Editing a nanobody against a Kaistia TfoX/Sxy family protein

The target is a TfoX/Sxy family DNA transformation protein from Kaistia, possibly a single domain of it.

Target sequence: MSDRPIRLVPGIGPTTAGWLEAVDIRFESDLRRIGAVEAYWRLKHRDPDRVSLNALWCLYAVIEDIPMRAVDAESKSRLRAQLDSGNP

Starting nanobody, numbered sequentially along the chain: QVQLQESGGGLEQPGGSLRLSCATSGVISRNYRLGWYRQAPGKQRELVATFIGSGRTLYADFVEGRFTISRDNAKNTVYLQMNGLRPEDTAVYYCHALRYSLRDDSDYQYWGQGTQVTVSS

Folding the sequences together gives this model.
Amino acid sequence: MSDRPIRLVPGIGPTTAGWLEAVDIRFESDLRRIGAVEAYWRLKHRDPDRVSLNALWCLYAVIEDIPMRAVDAESKSRLRAQLDSGNP
Amino acid sequence: QVQLQESGGGLEQPGGSLRLSCATSGVISRNYRLGWYRQAPGKQRELVATFIGSGRTLYADFVEGRFTISRDNAKNTVYLQMNGLRPEDTAVYYCHALRYSLRDDSDYQYWGQGTQVTVSS
Repeated sequence: MSDRPIRLVPGIGPTTAGWLEAVDIRFESDLRRIGAVEAYWRLKHRDPDRVSLNALWCLYAVIEDIPMRAVDAESKSRLRAQLDSGNP
Repeated sequence: QVQLQESGGGLEQPGGSLRLSCATSGVISRNYRLGWYRQAPGKQRELVATFIGSGRTLYADFVEGRFTISRDNAKNTVYLQMNGLRPEDTAVYYCHALRYSLRDDSDYQYWGQGTQVTVSS
């Protein structure tokens, strides 16, 4: 029922929380509504030198309610395809 | 080698317009996501506009509808149309290209050398 602040969501560390807050993803419901790939694009393009694909795996794991170690090669492949979807 | 070449910068009056161009190779145009960043003296480089997946675009809030990113695939060129220019738009504008590795977690980024935009008061 209650919507957790993003910094209190399991699997979101302080660095990732700070990035998410900077792009107005402040609550768990914001992240779940926006989705992992869309959130990642906002983070990446705000700070392209520091944000890596590891952030995408983290966001996906949080949304799927799985530990990060459970993000397997097949899931990573699907996520990469979504990043390239609609490529120019 | 792969090159990004910006052009179209210059001096303009407030309220004026400029169109920036970024010429790329066919390989970059087809395989990289292209965008524009800017950096004013003493400030961090910041996003202006970029293409993202699914053919969508992302604009920084400060753009406020004044700038439009577009592309011409036949010419391998991305554009930034800048209208309603303000003194705070004064910066070096950089073309940016991004591609993800298919084999690991790495990505590849290229930056142009930049083109100066100056908006006088």

Every structure and outcome here is a computed prediction, and none has been confirmed by experiment.

1. The first edit is R33→H in CDR1. The arginine rests against the target's W41 and D84 and hydrogen-bonds to its L83 backbone. Would you keep this variant or drop it? Result: Keep it; predicted binding improves, and it becomes the parent. Histidine hydrogen-bonds to the target's N87, and binder D105 settles against target L53, though binder Y100 and S101 lose hydrogen bonds. A compact ring may fit here more easily than a long, charged chain.

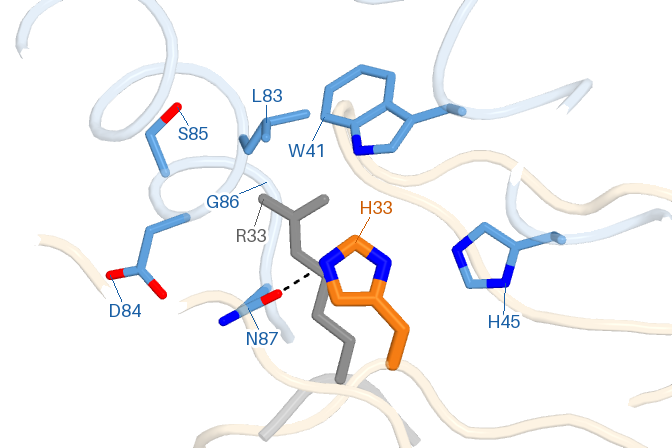
R33→H near target W41, D84 and N87, with the old side chain gray, the new one orange and target residues blue. These views use one predicted model apiece and draw its polar contacts as dashes; the description keeps to bonds found in a majority of the models.

2. In CDR2, F51 grazes the target's H45, while R56 forms a salt bridge with its E38 and lies near its like-charged R42. How do F51→Q and R56→N together change affinity? Result: They probably lower it, so the parent stays. The pose shifts, Q51 has no stable contact, and N56 hydrogen-bonds to the target's S85 backbone. Losing the salt bridge is a plausible cost, but the glutamine could also be responsible.

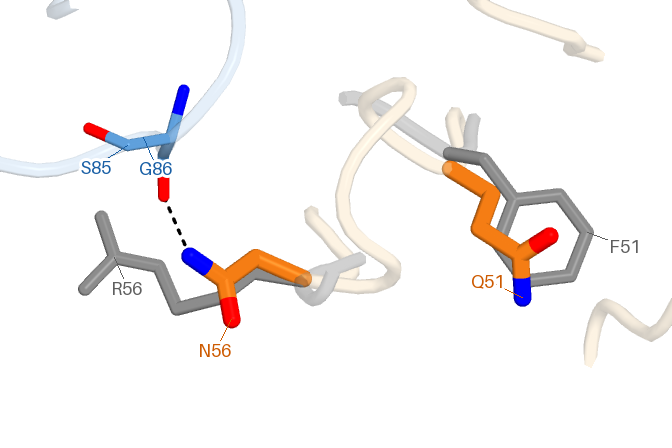
R56→N and F51→Q near target S85 and G86, with the old binder laid onto the new pose.

3. Y100, in CDR3, lies against the target's Y40 and L83. Does Y100→F, which removes its hydroxyl, loosen the binder's hold? Result: No, the predicted hold is about the same, and the parent stays. In a shifted pose, phenylalanine adds the target's W41 and L53 to its neighbours, but binder D105 loses its salt bridge to target R80. The gains and losses may cancel.

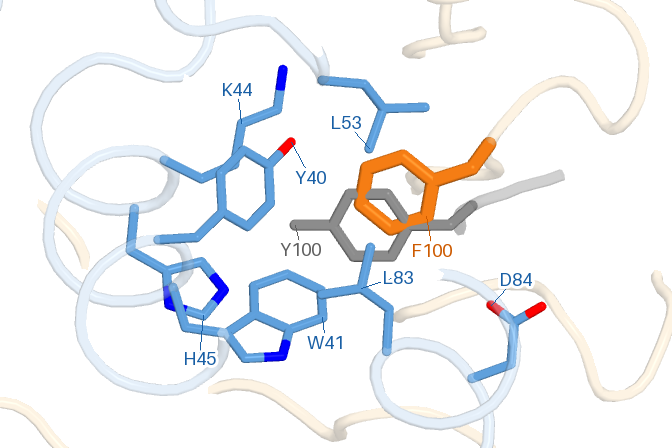
Y100→F among target Y40, W41, L53 and L83.

4. R30, in CDR1, only brushes the target's N87 and P88. Can R30→S be regarded as beneficial? Result: No, it is predicted to be detrimental and is discarded. Serine just reaches the target's D84, and binder R71 loses contact with target P88. These small changes do not clearly explain the decline.

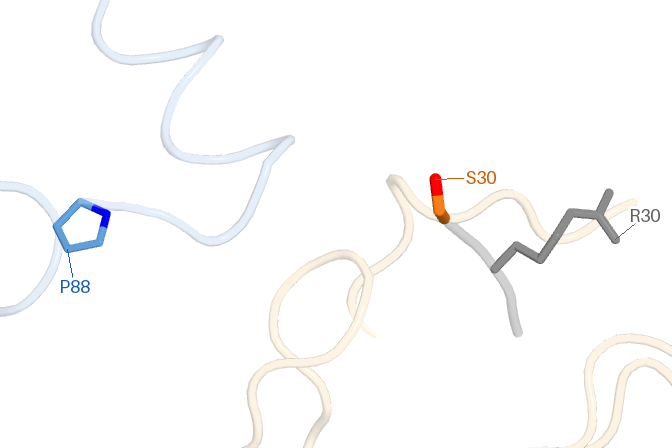
R30→S beside target P88.

5. This round pairs L98→I with Y100→N in CDR3. The leucine sits against the target's K44 and H45, the tyrosine against its Y40 and L83. Would you keep the pair? Result: Drop it; predicted binding suffers. I98 retains K44 but loses H45, while N100 hydrogen-bonds to Y40 and touches L53 and L83. Reduced nonpolar coverage is a likely cause, though the two edits cannot be separated here.

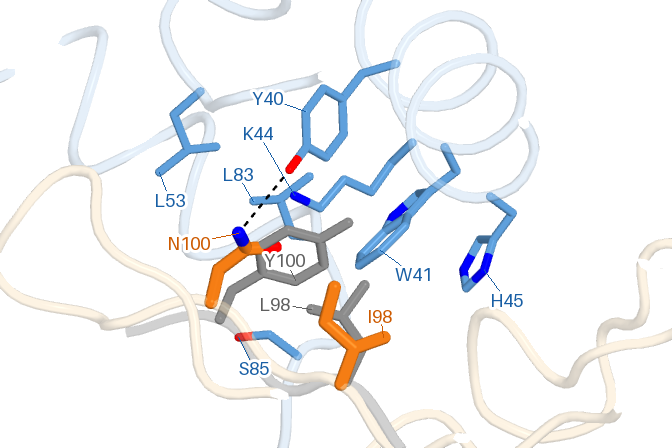
Y100→N and L98→I near target Y40, K44, H45, L53 and L83.

6. The binder's G53, in CDR2, skims the target's W41 and G86, and its D107, in CDR3, forms a salt bridge with target K44. What do G53→F and D107→R do to affinity? Result: They probably lower it sharply, and both are discarded. No reliable pose emerges. Arginine would put a positive charge beside a lysine, and phenylalanine may not fit where glycine did; either could be enough.

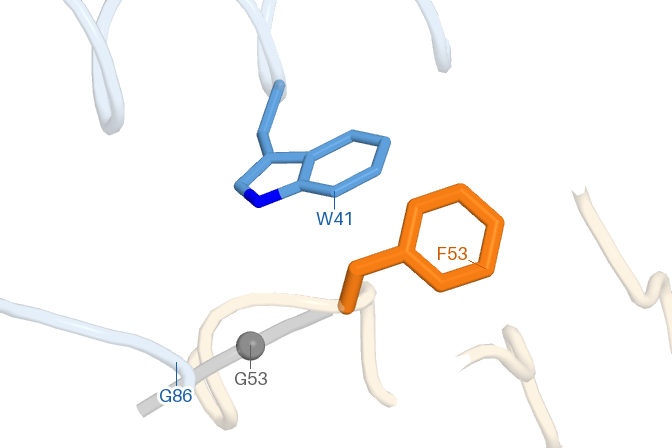
G53→F near target W41 and G86.

7. CDR3 takes Y100→H, L102→P and Q109→L together. In the parent, Y100 contacts the target's Y40 and L83, L102 contacts its D84, and Q109 hydrogen-bonds to its P48 backbone. Is the hold reduced? Result: Yes, the predicted hold is far weaker, and the parent stays. The binder cannot be placed with confidence. Proline may distort the loop, histidine is more polar than the ring it replaces, and leucine's side chain cannot hydrogen-bond.

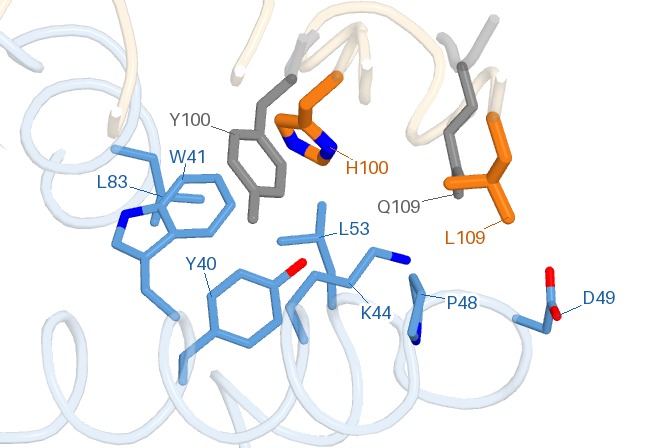
Y100→H and Q109→L near target Y40, P48, D49 and L83.

8. The binder's S54, in CDR2, makes only glancing contact with the target's W41 and G86. Is S54→N helpful for engaging the target? Result: No, it looks inconsequential in the prediction and is not carried forward. Asparagine leans on G86, and binder L58 meets target H45. Exchanging small polar residues at this lightly engaged position apparently matters little.

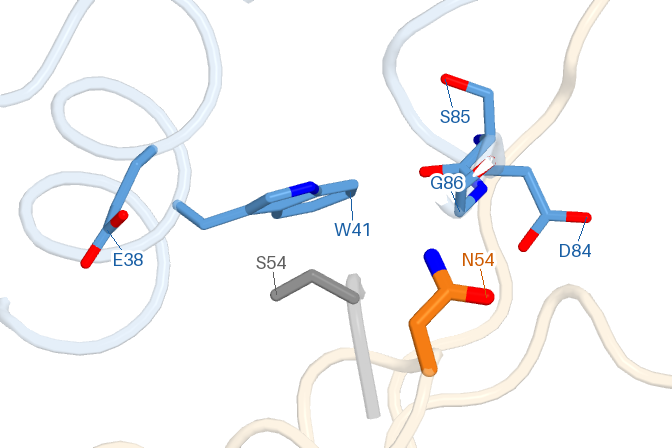
S54→N near target W41, S85 and G86.

9. Next come S54→R and G55→F in CDR2, with Y100→F in CDR3. The serine and glycine both skim the target's G86, and the tyrosine rests on its Y40 and L83. Keep or drop? Result: Keep them; predicted binding improves, making this the new parent. The pose shifts and F100 nestles among the target's Y40, W41, L53 and L83. Neither R54 nor F55 makes a lasting contact, but binder R56 now lies against target G86 and hydrogen-bonds to its backbone. Since Y100→F alone was neutral, the CDR2 edits probably contribute, perhaps by reshaping their loop.

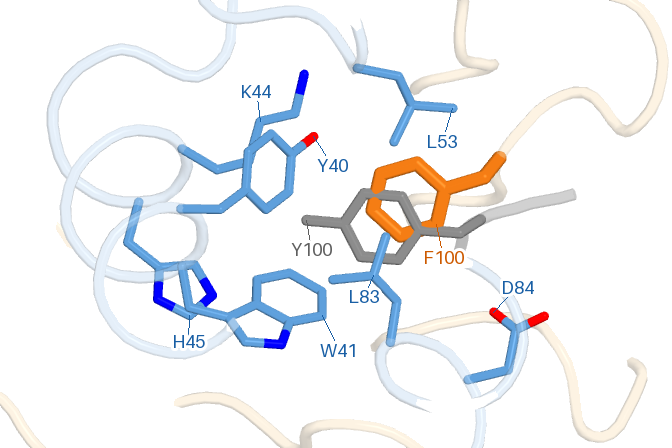
Y100→F surrounded by target Y40, W41, L53 and L83.

10. In this parent, L98 presses against the target's W41 and K44. How does L98→I alone change affinity? Result: It probably lowers it, so leucine stays. Isoleucine loses W41 and scarcely reaches K44, and binder R56 no longer rests on target G86. The two side chains are equally greasy, so shape is the likely issue: isoleucine branches closer to the backbone and seems to fill this space less well.

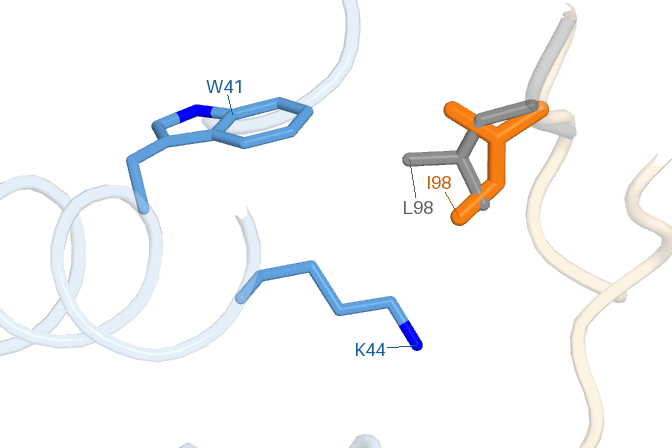
L98→I beside target W41 and K44.

11. Now L98→M is paired with D104→Y in CDR3. L98 contacts the target's W41 and K44, while the backbone of D104 hydrogen-bonds to its R80. Does the grip weaken? Result: Yes, the predicted grip is much weaker, and the pair is dropped. Methionine keeps both contacts and adds target H45, but Y104 only grazes target L53 and R80. The pose moves, and binder R56 loses its bond to target G86. Removing an acid near R80 is a reasonable suspect, although neither edit is tested alone.

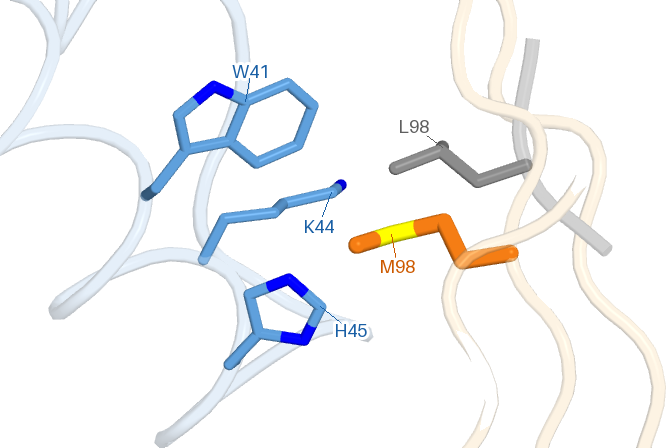
L98→M beside target W41, K44 and H45.

12. This round combines F100→T, L102→Q and Q109→I. F100 fills the space among the target's Y40, W41, L53 and L83; L102 brushes its R80; and Q109 touches and hydrogen-bonds to its P48. Is the combination beneficial? Result: No, it is predicted to be severely detrimental, and the parent stays. There is no trustworthy pose to inspect. Threonine may leave the ring's space underfilled, and isoleucine cannot replace glutamine's hydrogen bond.

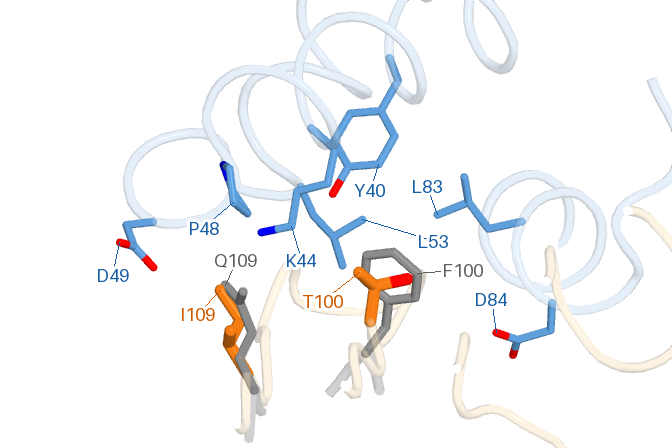
F100→T and Q109→I near target Y40, P48, L53 and L83, with the variant laid onto the parent's pose.

13. Y32, in CDR1, has no consistent contact with the target. Would you keep Y32→F? Result: Either way; predicted binding hardly moves, and the parent keeps its tyrosine. Phenylalanine also stays clear of the target, although neighbouring H33 gains a hydrogen bond to target D84. The hydroxyl seems to contribute little to the interface.

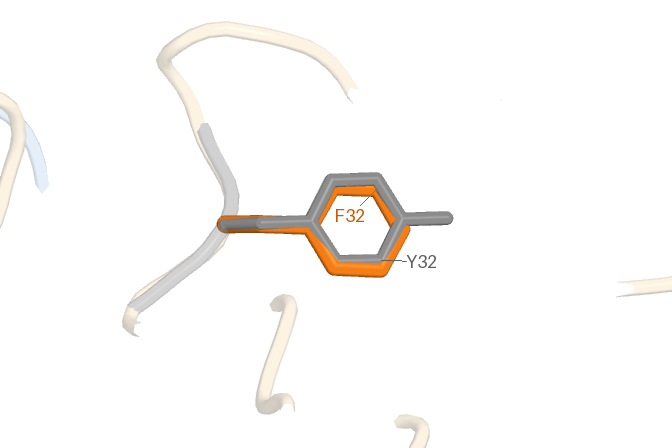
Y32→F, with no target residue close enough to be drawn.

14. In CDR3, the S101 backbone hydrogen-bonds to the target's R80, and D107 pairs with its K44. What happens to affinity with S101→V and D107→S? Result: It probably falls a long way, so both are dropped. In the shifted pose, V101 loses touch with the target and S107 offers K44 only a hydrogen bond. As in round 6, a large decline accompanies removal of D107, suggesting that its charge matters, though a second edit is present each time.

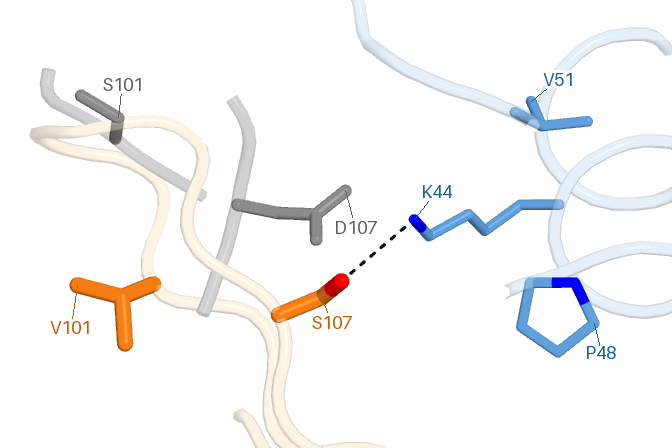
D107→S and S101→V near target K44, P48 and V51.

15. H33→R and F100→Y restore two starting residues. The histidine rests on the target's W41 and D84, and the phenylalanine on its Y40, W41, L53 and L83. Do these edits reduce the hold? Result: Yes, the predicted hold is reduced, and the parent stays. R33 forms a salt bridge with D84 and a hydrogen bond to the L83 backbone, and Y100 hydrogen-bonds to Y40. However, binder positions 33, 98 and 100 all lose their packing against W41. Covering that tryptophan may be worth more than the added polar bonds.

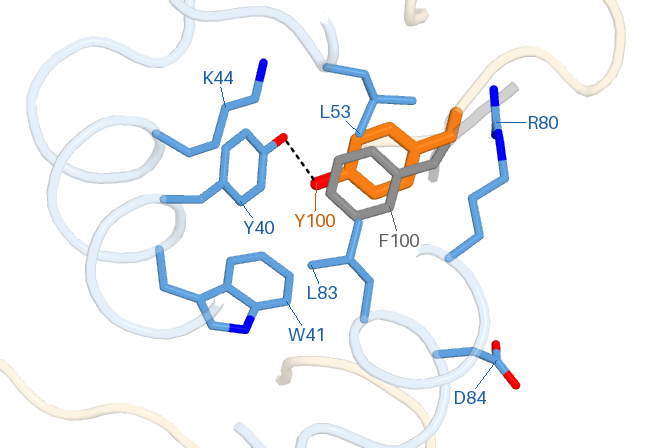
F100→Y near target Y40, W41, L53 and L83.

16. R56 pairs with the target's E38 and engages its G86, while D105, in CDR3, lies against its L53 and W57 and hydrogen-bonds to the latter. Can R56→Y with D105→Q be considered beneficial? Result: No, the pair is predicted to be highly detrimental and is discarded. No dependable pose is found. Each edit removes a charge from a well-connected position, so either or both could be at fault.

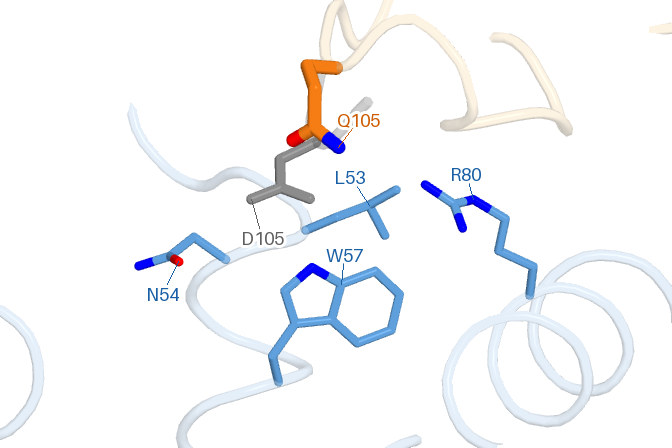
D105→Q near target L53, W57 and R80, with the variant laid onto the parent's pose.

17. In CDR3, R99 makes no steady contact, and L102 lightly touches the target's R80. Would you keep R99→K with L102→E? Result: Keep them; predicted binding improves, and this becomes the parent. K99 still stays off the target and E102 only brushes R80, so the contacts do not explain the gain. Glutamate may benefit from the nearby positive charge, but no salt bridge appears, and the lysine could also contribute.

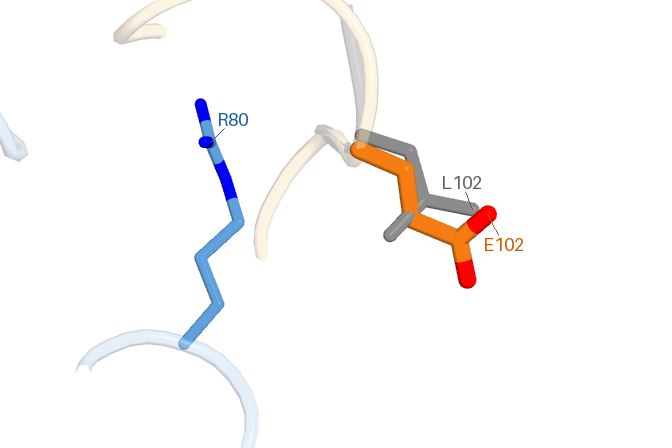
L102→E beside target R80.

18. This round makes G53→L, L98→R and S106→N. The binder's G53 skims target D84, L98 rests on target W41 and K44, and S106 grazes target L53. How does affinity change? Result: It probably drops steeply, and the parent stays. No convincing pose emerges. Arginine would bring a positive charge against K44, and leucine may crowd the CDR2 loop, but the blame cannot be assigned to one edit.

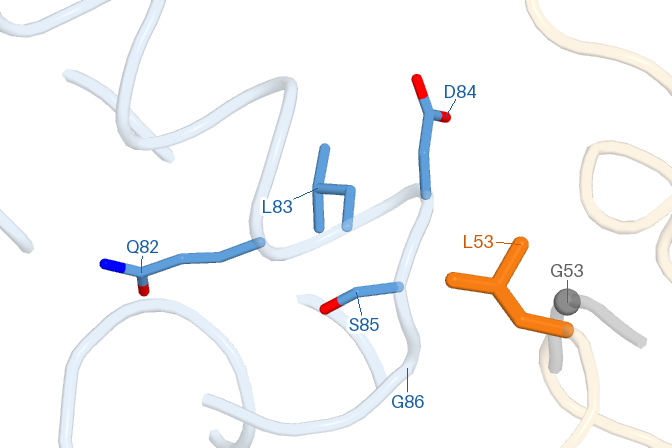
G53→L near target L83, D84, S85 and G86.

The best design overall comes from round 17 and carries R33→H, S54→R, G55→F, R99→K, Y100→F and L102→E. It has a confidently modelled interface and is predicted to bind far better than the starting nanobody.

Final sequence: QVQLQESGGGLEQPGGSLRLSCATSGVISRNYHLGWYRQAPGKQRELVATFIGRFRTLYADFVEGRFTISRDNAKNTVYLQMNGLRPEDTAVYYCHALKFSERDDSDYQYWGQGTQVTVSS

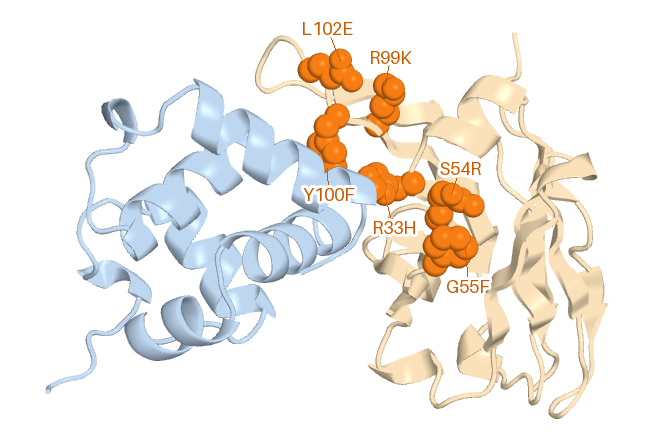
The final complex, with the target pale blue, the binder pale orange and the side chains that differ from the start as orange spheres.

So what does this target want from a binder? The predictions favor close packing on the helical patch formed by its Y40, W41, K44, L53 and L83. On the binder, that means leucine at 98, histidine rather than arginine at 33, and an aromatic ring at 100, where phenylalanine and tyrosine perform similarly when swapped alone. Binder I52 helps cover W41.

Around that patch, the predictions favor complementary charges and hydrogen bonds. Binder R56 pairs with target E38, D107 with target K44, and D105 bonds to target W57, while the backbones of S101 and D104 engage target R80. Binder Q109 and the framework residues Y37, R45, L47 and W111 meet the target's H45, P48 and D49; of these binder positions, only 109 is edited here.

The single edits argue against isoleucine at 98 and serine at 30. More tentatively, because the evidence comes from combined edits, the predictions disfavor bulky residues at binder position 53, smaller polar residues at 100, positive charges facing the target's K44, and removal of the charges at 56, 104, 105 and 107.